# Fitting a minibinder to the surface of CmpD

How can a small helical protein cover an oily patch that is ringed with positive charge? That is the problem at this site on the bicarbonate transport ATP-binding protein CmpD, from Bacillales. Burying its leucines and aromatic rings is generally favorable, while stripping water from the neighboring arginines is costly unless they gain polar partners.

The target sequence is: MRFERISMMYNSGRRIFENFSLELKAGRITCIMGASGTGKTTLLRLVAGLEQPIVGRIDRNESERIGMVFQEPRLLPHKTALENVLWTTELIATADTTRDAQSMLEEAGLGDALHFYPGQLSGGMRQRVALVRAFAFRPTLLLMDEPFQSLDAAARRSMHDLLLNLWRRDRPTVLLATHDCEEATTLGSRIVLLAGTPARIEFELETVDSACGPKYAASELVQLKQHIDGQTVRHKEETIR

The starting binder, 70 residues long, is: PSKEERDLVEIIRTFLPALKEENVHDIARLIVKILAEDPSMERKIIQKLQILMLIPDPDFSASDFEKLVS

Co-folded model of the target and the binder:
Amino acid sequence: MRFERISMMYNSGRRIFENFSLELKAGRITCIMGASGTGKTTLLRLVAGLEQPIVGRIDRNESERIGMVFQEPRLLPHKTALENVLWTTELIATADTTRDAQSMLEEAGLGDALHFYPGQLSGGMRQRVALVRAFAFRPTLLLMDEPFQSLDAAARRSMHDLLLNLWRRDRPTVLLATHDCEEATTLGSRIVLLAGTPARIEFELETVDSACGPKYAASELVQLKQHIDGQTVRHKEETIR
Amino acid sequence: PSKEERDLVEIIRTFLPALKEENVHDIARLIVKILAEDPSMERKIIQKLQILMLIPDPDFSASDFEKLVS
């Protein structure tokens, strides 16, 4: 998917994008970073086709199957963990689709909770069900809006491992919005830092390969951190005005 | 309302908890109508229901949903 010199505005008239270009490479995890209000969620909505750019175009594959993971799990409360996963598949679940969903939930550590309702699950267990549900749809493009924001550091690292294991099955294209530097460097083989109003790409990293996840040089991690820290200082100065 | 319509209402409420109730019911009825006319739209409808979580507008209407799936 390719954004070609797009322009976009909020209803308030505030510019979100102006002459903005970005390419999402197929079969990779791309992490979008930036301060609150820099247009990360607007970019996800544009990718999802929920909004159209005012100017420019988005080159997309018409056969894209788009899935979603949101920061809140949004599980159906009257359906079990297994049923929440299966409803995104075919209307008539087969033995093969049910077995595959069960296998994914077992990999997520939920083998003993398949028939629990969301009210019987911890917050971390609910988020694991939501992640499995998104992958069970077999998307070609998977959008994640701050998917692990509510988790502590240990739970987040565990979710990163689960995400990578699920992703390796089909290797869908992933666009993940996050504020967390460690999350971006753990998950993303490409990282794009947005800044400014209108938003621009302030900094980006890309790793060329790794079967064990992305690997960045120590100097690259330092540069990313320096850009994030500089952005935080500028954002505070702008909001004080 | 049919069982299918009630199930869709629960899905839409779950994904869009701030959406006005009249719009929830209107969208559910529209989906039932679309699938009655063209059952092959099911996969596309399921995809669009998943991405509803990105919609911030409590006034998101059945007309807006129809544009989304067209």

Every structure and every shift in binding described here comes from computation, and none has been checked by experiment.

At the start, binder helix 1 lays I11, T14 and F15 across the region of target R74, L76 and W87. Helix 3 runs past target T88 and F137 and brings binder I51, M53 and L54 to the patch around target L50, M68 and F70. Each round ranks a variant against the best design so far, and its swaps are carried forward only if it ranks higher.

## Round 1: I11->L and R43->K

Adding I11->L and R43->K to the binder should make binding weaker. In helix 1, leucine meets target L76 and W87 just as isoleucine does. In helix 3, lysine gives up arginine's packing against target R65 while keeping a positive charge beside it. Repulsion without compensating contact is a plausible cost, but leucine's different shape could also matter. Neither swap is kept.

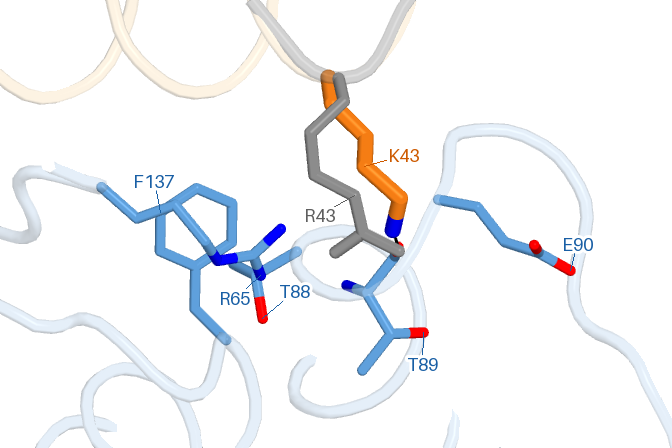
Binder R43->K near target R65, T88 and F137, with the old side chain in gray, the new one in orange and target residues in blue. The close-ups each come from a single predicted structure, whose polar contacts are dashed; the text counts only contacts that most of the models share.

## Round 2: T14->I

The swap is T14->I, and the computed verdict is that it destabilizes binding. This helix 1 threonine rests against target R74, L75 and L76. Isoleucine trades the L75 contact for one with P77, suggesting that the larger side chain sits less comfortably on this target loop. Threonine stays.

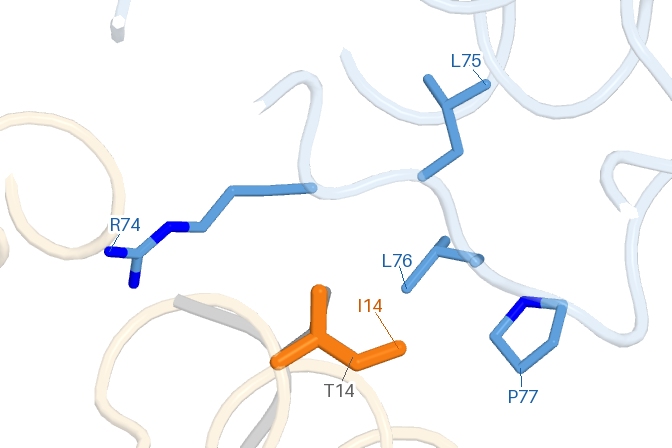
Binder T14->I beside target R74, L75, L76 and P77.

## Round 3: L54->R

If L54->R is made, the binder is predicted to bind far worse. At the end of helix 3, leucine nestles among target L44, R45, L50 and M68. Arginine leaves these partners, touches target F70 and forms a salt bridge with target D145, but also approaches the like charge of target R74. The salt bridge apparently cannot repay the lost nonpolar packing and added repulsion, and leucine is retained.

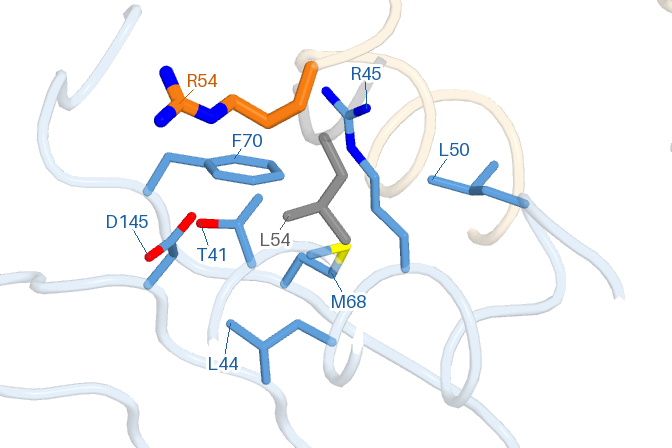
Binder L54->R among target L44, R45, L50, M68, F70 and D145.

## Round 4: D7->E and F15->M

Introduced together, D7->E and F15->M improve the predicted affinity. Both lie in helix 1, where neither acid at position 7 holds a stable target contact in this comparison. Methionine preserves the backbone hydrogen bond to target R74 and the contacts with W87 and R133, but drops phenylalanine's packing against R74.

Elsewhere, binder I46 reaches target W87, binder Q50 trades contact with target F137 for a hydrogen bond to the target M68 backbone, and binder P56 leaves target R45. A flexible methionine may let the helices settle differently, though neither swap can be credited alone. Both are carried forward.

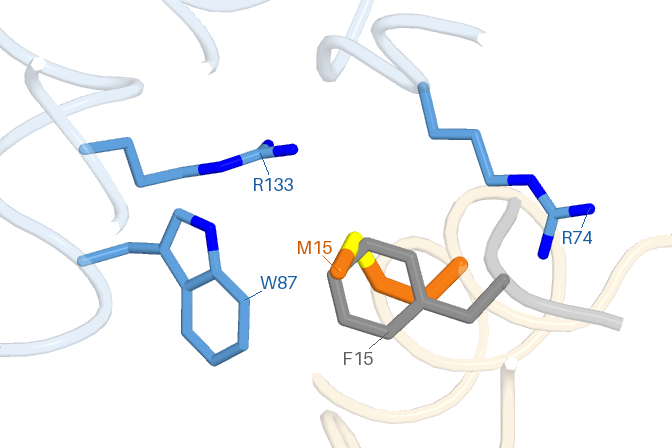
Binder F15->M with target R74, W87 and R133.

## Round 5: P1->M and Q47->E

Adding P1->M and Q47->E should tighten binding. Binder position 1 has no lasting contact before or after. In helix 3, glutamate keeps the hydrogen bond to the target I66 backbone and lies against target F137 in place of R65, while binder L49 gains target W87. A negative charge may suit the neighborhood of R65, but no salt bridge appears, and the effects of the swaps are not separated. Both join the best design so far.

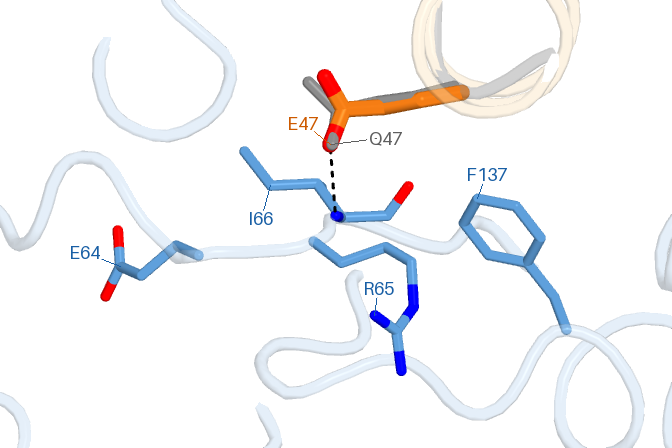
Binder Q47->E near target E64, R65, I66 and F137.

## Round 6: E10->V

For E10->V, the predicted verdict is less stable binding. The helix 1 glutamate only grazes the target loop from L76 to K79, whereas valine sits against H78. Meanwhile, binder T14 loses target L75 and binder L49 loses target W87. A local gain can thus come with losses elsewhere, perhaps because valine, which branches next to the backbone, suits a helix poorly. Glutamate remains.

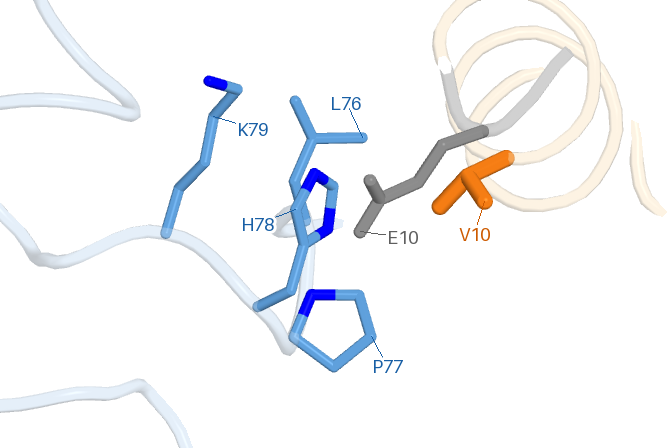
Binder E10->V beside target L76, P77, H78 and K79.

## Round 7: I51->F and M53->Q

If I51->F and M53->Q are made, the binder is expected to bind much worse. Both are in helix 3. Phenylalanine retains isoleucine's contacts with target A48, L50 and I66 and adds M68. Glutamine stays against target F70 and R74 and hydrogen-bonds to R74, but loses methionine's contact with M68. The ring may crowd its patch, or the polar amide may be a poor replacement for methionine; this pair alone cannot say which. Both are dropped.

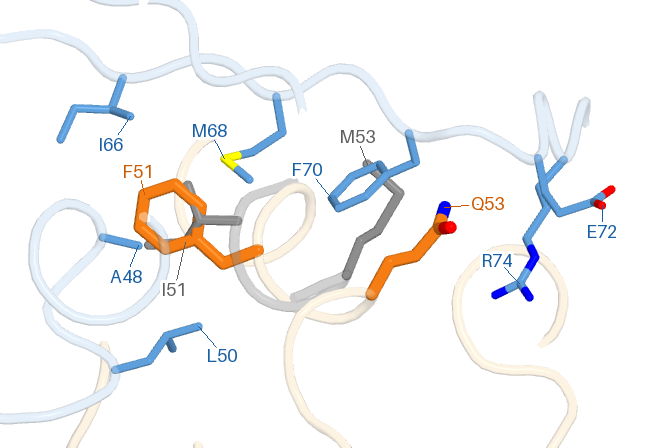
Binder I51->F and M53->Q with target A48, L50, I66, M68, F70 and R74.

## Round 8: I51->W and M53->V

Introduced into the binder, I51->W and M53->V severely compromise the modelled affinity. Tryptophan adds contact with target M68 and a hydrogen bond to the target I66 backbone, while the shorter valine no longer reaches M68. As in round 7, binder T14 loses target L75 and binder R43 loses target F137. The repeated pattern suggests that a large ring at position 51 shifts the whole binder, although position 53 changes both times too. Neither swap is kept.

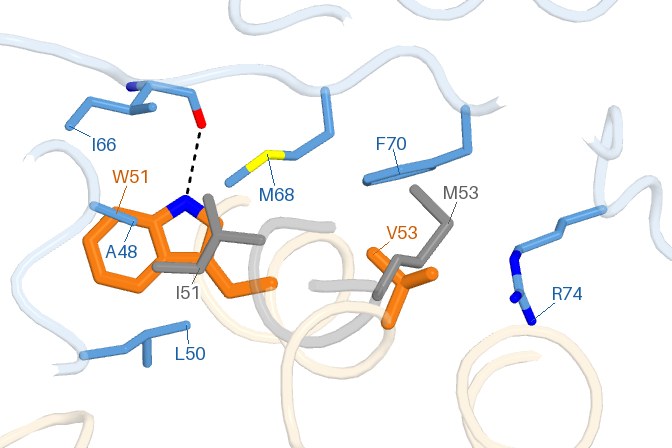
Binder I51->W and M53->V with target A48, L50, I66, M68, F70 and R74.

## Round 9: M53->Q and I55->S

Adding M53->Q and I55->S should leave binding about the same. Glutamine again gives up target M68 and hydrogen-bonds to target R74. In the loop after helix 3, serine only brushes target R45 and L50, where isoleucine rests on L50. Unless the swaps offset each other, both are tolerated, which makes I51->F the likelier cause of the loss in round 7. The best design so far keeps M53 and I55.

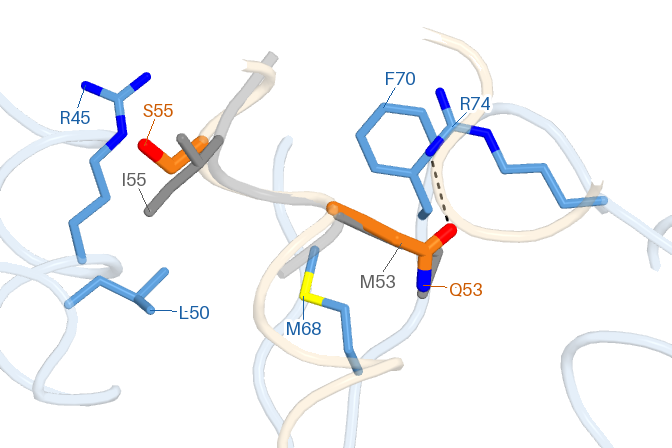
Binder M53->Q and I55->S near target R45, L50, M68, F70 and R74.

## Round 10: R43->S

The swap is R43->S, and it is computed to be roughly neutral for binding. The helix 3 arginine lies against target R65 and F137, at the price of bringing like charges together. Serine removes both the packing and the repulsion and hydrogen-bonds to R65. These effects plausibly cancel, and arginine stays.

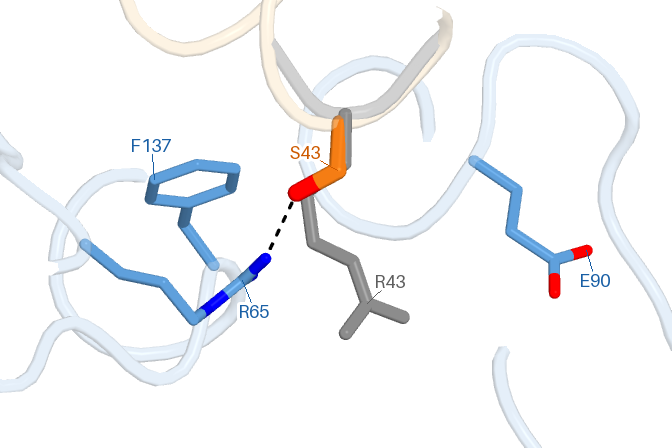
Binder R43->S near target R65, E90 and F137.

## Round 11: E10->W

If E10->W is made, the binder is predicted to bind about equally well. Like valine, tryptophan replaces glutamate's light touch with packing against target H78, and binder L49 loses target W87. This time, however, binder T14 keeps target L75. Valine's penalty therefore seems more a matter of shape than of lost charge. The swap is not carried forward.

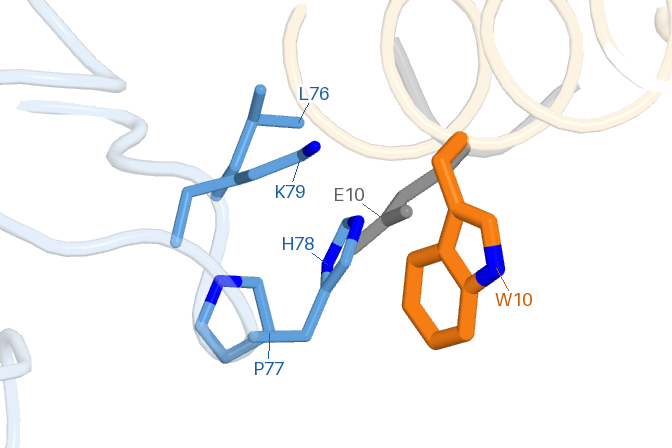
Binder E10->W beside target L76, P77, H78 and K79.

## Round 12: E10->H and I51->A

Introduced together, E10->H and I51->A sharply reduce the predicted affinity. Histidine settles against target H78, and binder T14 and L49 lose the same partners as with valine. Alanine still touches target L50 but cannot reach A48 or I66 as isoleucine does. An underfilled hydrophobic patch is a likely cost, though histidine may contribute. Both swaps are dropped.

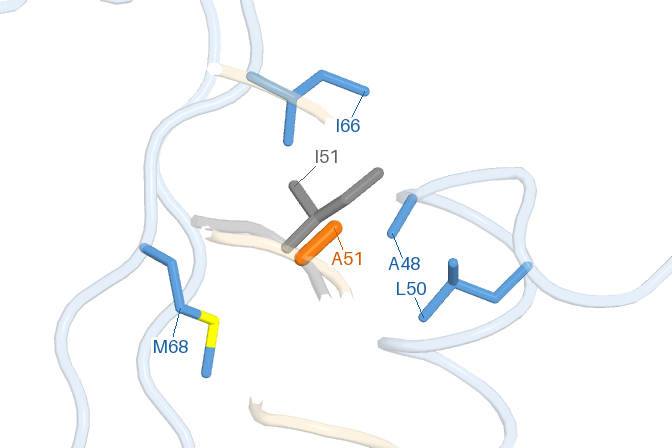
Binder I51->A among target A48, L50, I66 and M68.

## Round 13: E42->M

Adding E42->M should make little difference to binding. Early in helix 3, glutamate contacts target E90 and L91 and hydrogen-bonds to the L91 backbone. Methionine keeps only the packing against L91. Removing an acid from beside target E90 may make up for the lost hydrogen bond. Glutamate is retained.

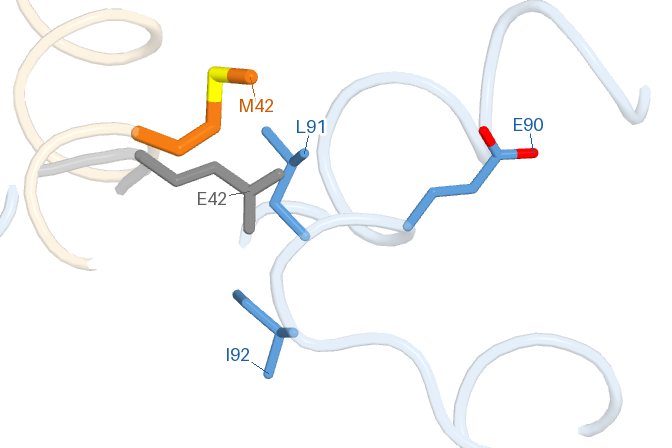
Binder E42->M beside target E90, L91 and I92.

## Round 14: P17->Y

For P17->Y, the computed verdict is strongly destabilizing for binding. In the loop after helix 1, proline and tyrosine both lie against target R74, so the contacts do not explain the result. Proline restricts backbone motion and may help hold this loop in shape. It stays in place.

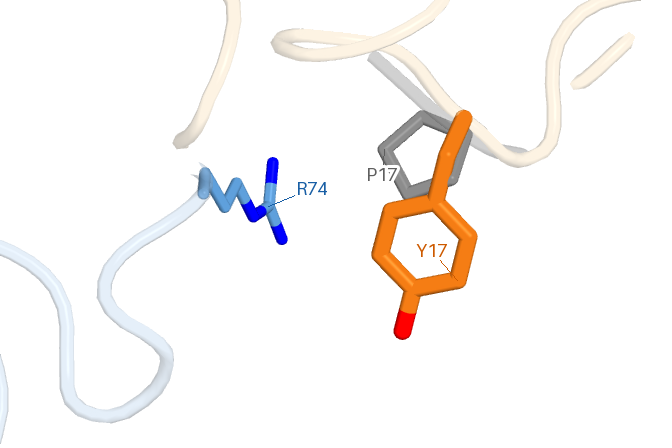
Binder P17->Y next to target R74.

## Round 15: L16->N

If L16->N is made, the binder is expected to bind better. Leucine in this same loop has no persistent target contact, and asparagine only skims target R74. Nearby, binder E10 now settles against target L76 and H78. Asparagine accepts turn geometries that leucine disfavors, so the benefit may be indirect, through a loop that seats helix 1 better. The swap is carried forward.

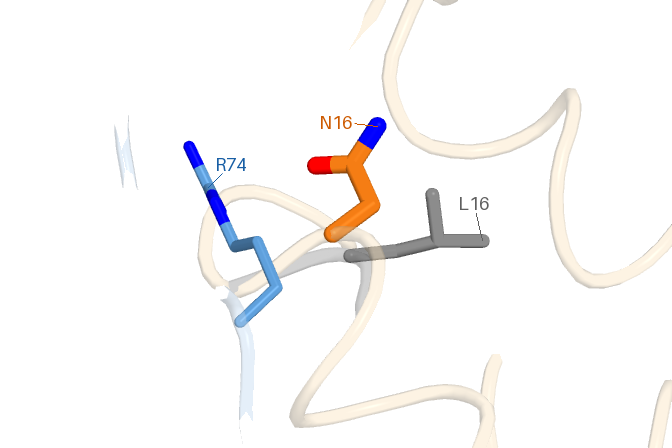
Binder L16->N next to target R74.

## Round 16: E7->Q and E47->D

Introduced into the binder, E7->Q and E47->D greatly weaken the modelled affinity. In the best design so far, binder E7 forms a salt bridge with target K79, which neutral glutamine loses. Binder E47 contacts target R65, I66 and F137 and hydrogen-bonds to the I66 backbone; aspartate, one carbon shorter, keeps only F137. Binder Q50 also loses its hydrogen bond to target M68. Lost charge at position 7 and lost reach at position 47 could both matter. Neither swap is kept.

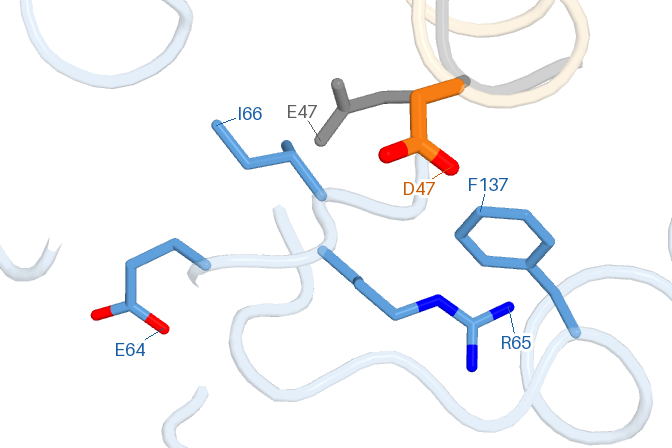
Binder E47->D near target E64, R65, I66 and F137.

## Round 17: L68->R

Adding L68->R should leave binding essentially unchanged. From helix 4, leucine touches target L50. Arginine maintains that contact and adds a hydrogen bond to the L50 backbone, while binder R43 loses target F137. In contrast with round 3, arginine preserves the original packing, which may be why it is tolerated. Leucine remains.

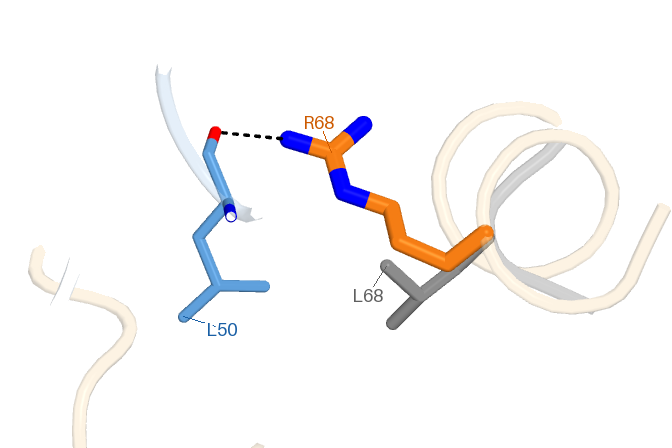
Binder L68->R beside target L50.

## Round 18: Q50->Y and M53->Q

The swaps are Q50->Y and M53->Q, and the prediction is a large loss of binding. In the middle of helix 3, binder Q50 touches target F137 and hydrogen-bonds to the target M68 backbone. Tyrosine spreads across target M68, T88 and F137 and bonds to the R133 backbone instead. Glutamine at position 53 keeps only target F70, and binder I51 loses target I66. Since M53->Q appears tolerated in round 9, the bulky tyrosine is the likelier cause. Both are dropped.

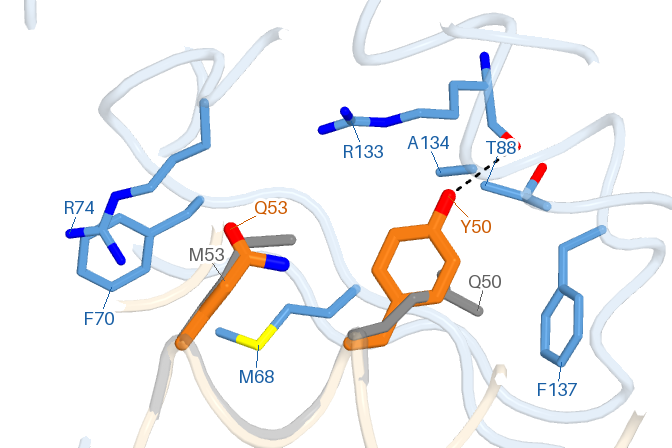
Binder Q50->Y and M53->Q with target M68, F70, R74, T88, R133 and F137.

## The best design overall

The design from round 15 ranks highest and is predicted to bind far better than the start, with an interface that is modelled confidently. It carries P1->M, D7->E, F15->M, L16->N and Q47->E.

Its sequence is: MSKEERELVEIIRTMNPALKEENVHDIARLIVKILAEDPSMERKIIEKLQILMLIPDPDFSASDFEKLVS

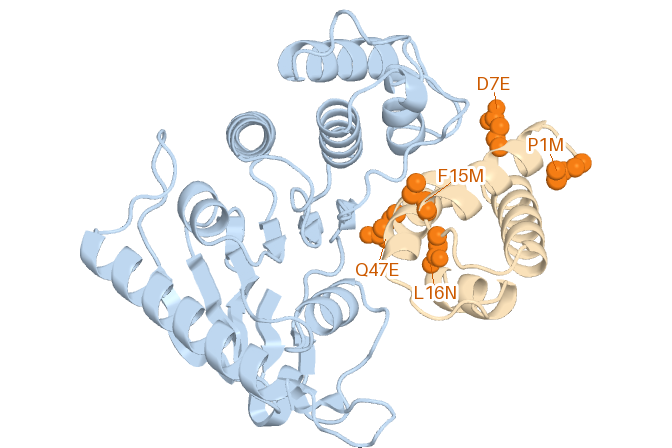
The whole final complex, with the target in pale blue, the binder in pale orange and side chains that differ from the start as orange spheres.

## What this target wants from a binder

The predictions favor medium-sized aliphatic side chains at binder positions 51 and 54, covering the patch around target L50 and M68, with binder I46 lying against target W87, T88 and F137. Beside them, they favor polar side chains long enough to reach the target backbone: E47 for target I66 and Q50 for target M68.

On helix 1, the favored arrangement has I11 and M15 against target W87, a compact T14 on the target R74 to L76 loop, and E7 near target K79, followed by asparagine and proline at loop positions 16 and 17. Binder positions 42, 43 and 68 each tolerate a quite different side chain, as 53 and 55 appear to, without predicted gain.

The predictions argue against arginine at binder position 54, tyrosine at 17, isoleucine at 14 and valine at 10. Less certainly, because these swaps come in pairs, they also disfavor aromatic rings or alanine at 51, tyrosine at 50 and aspartate at 47. Across this site, they favor preserving a close fit over adding a salt bridge, hydrogen bond or larger ring that disturbs it.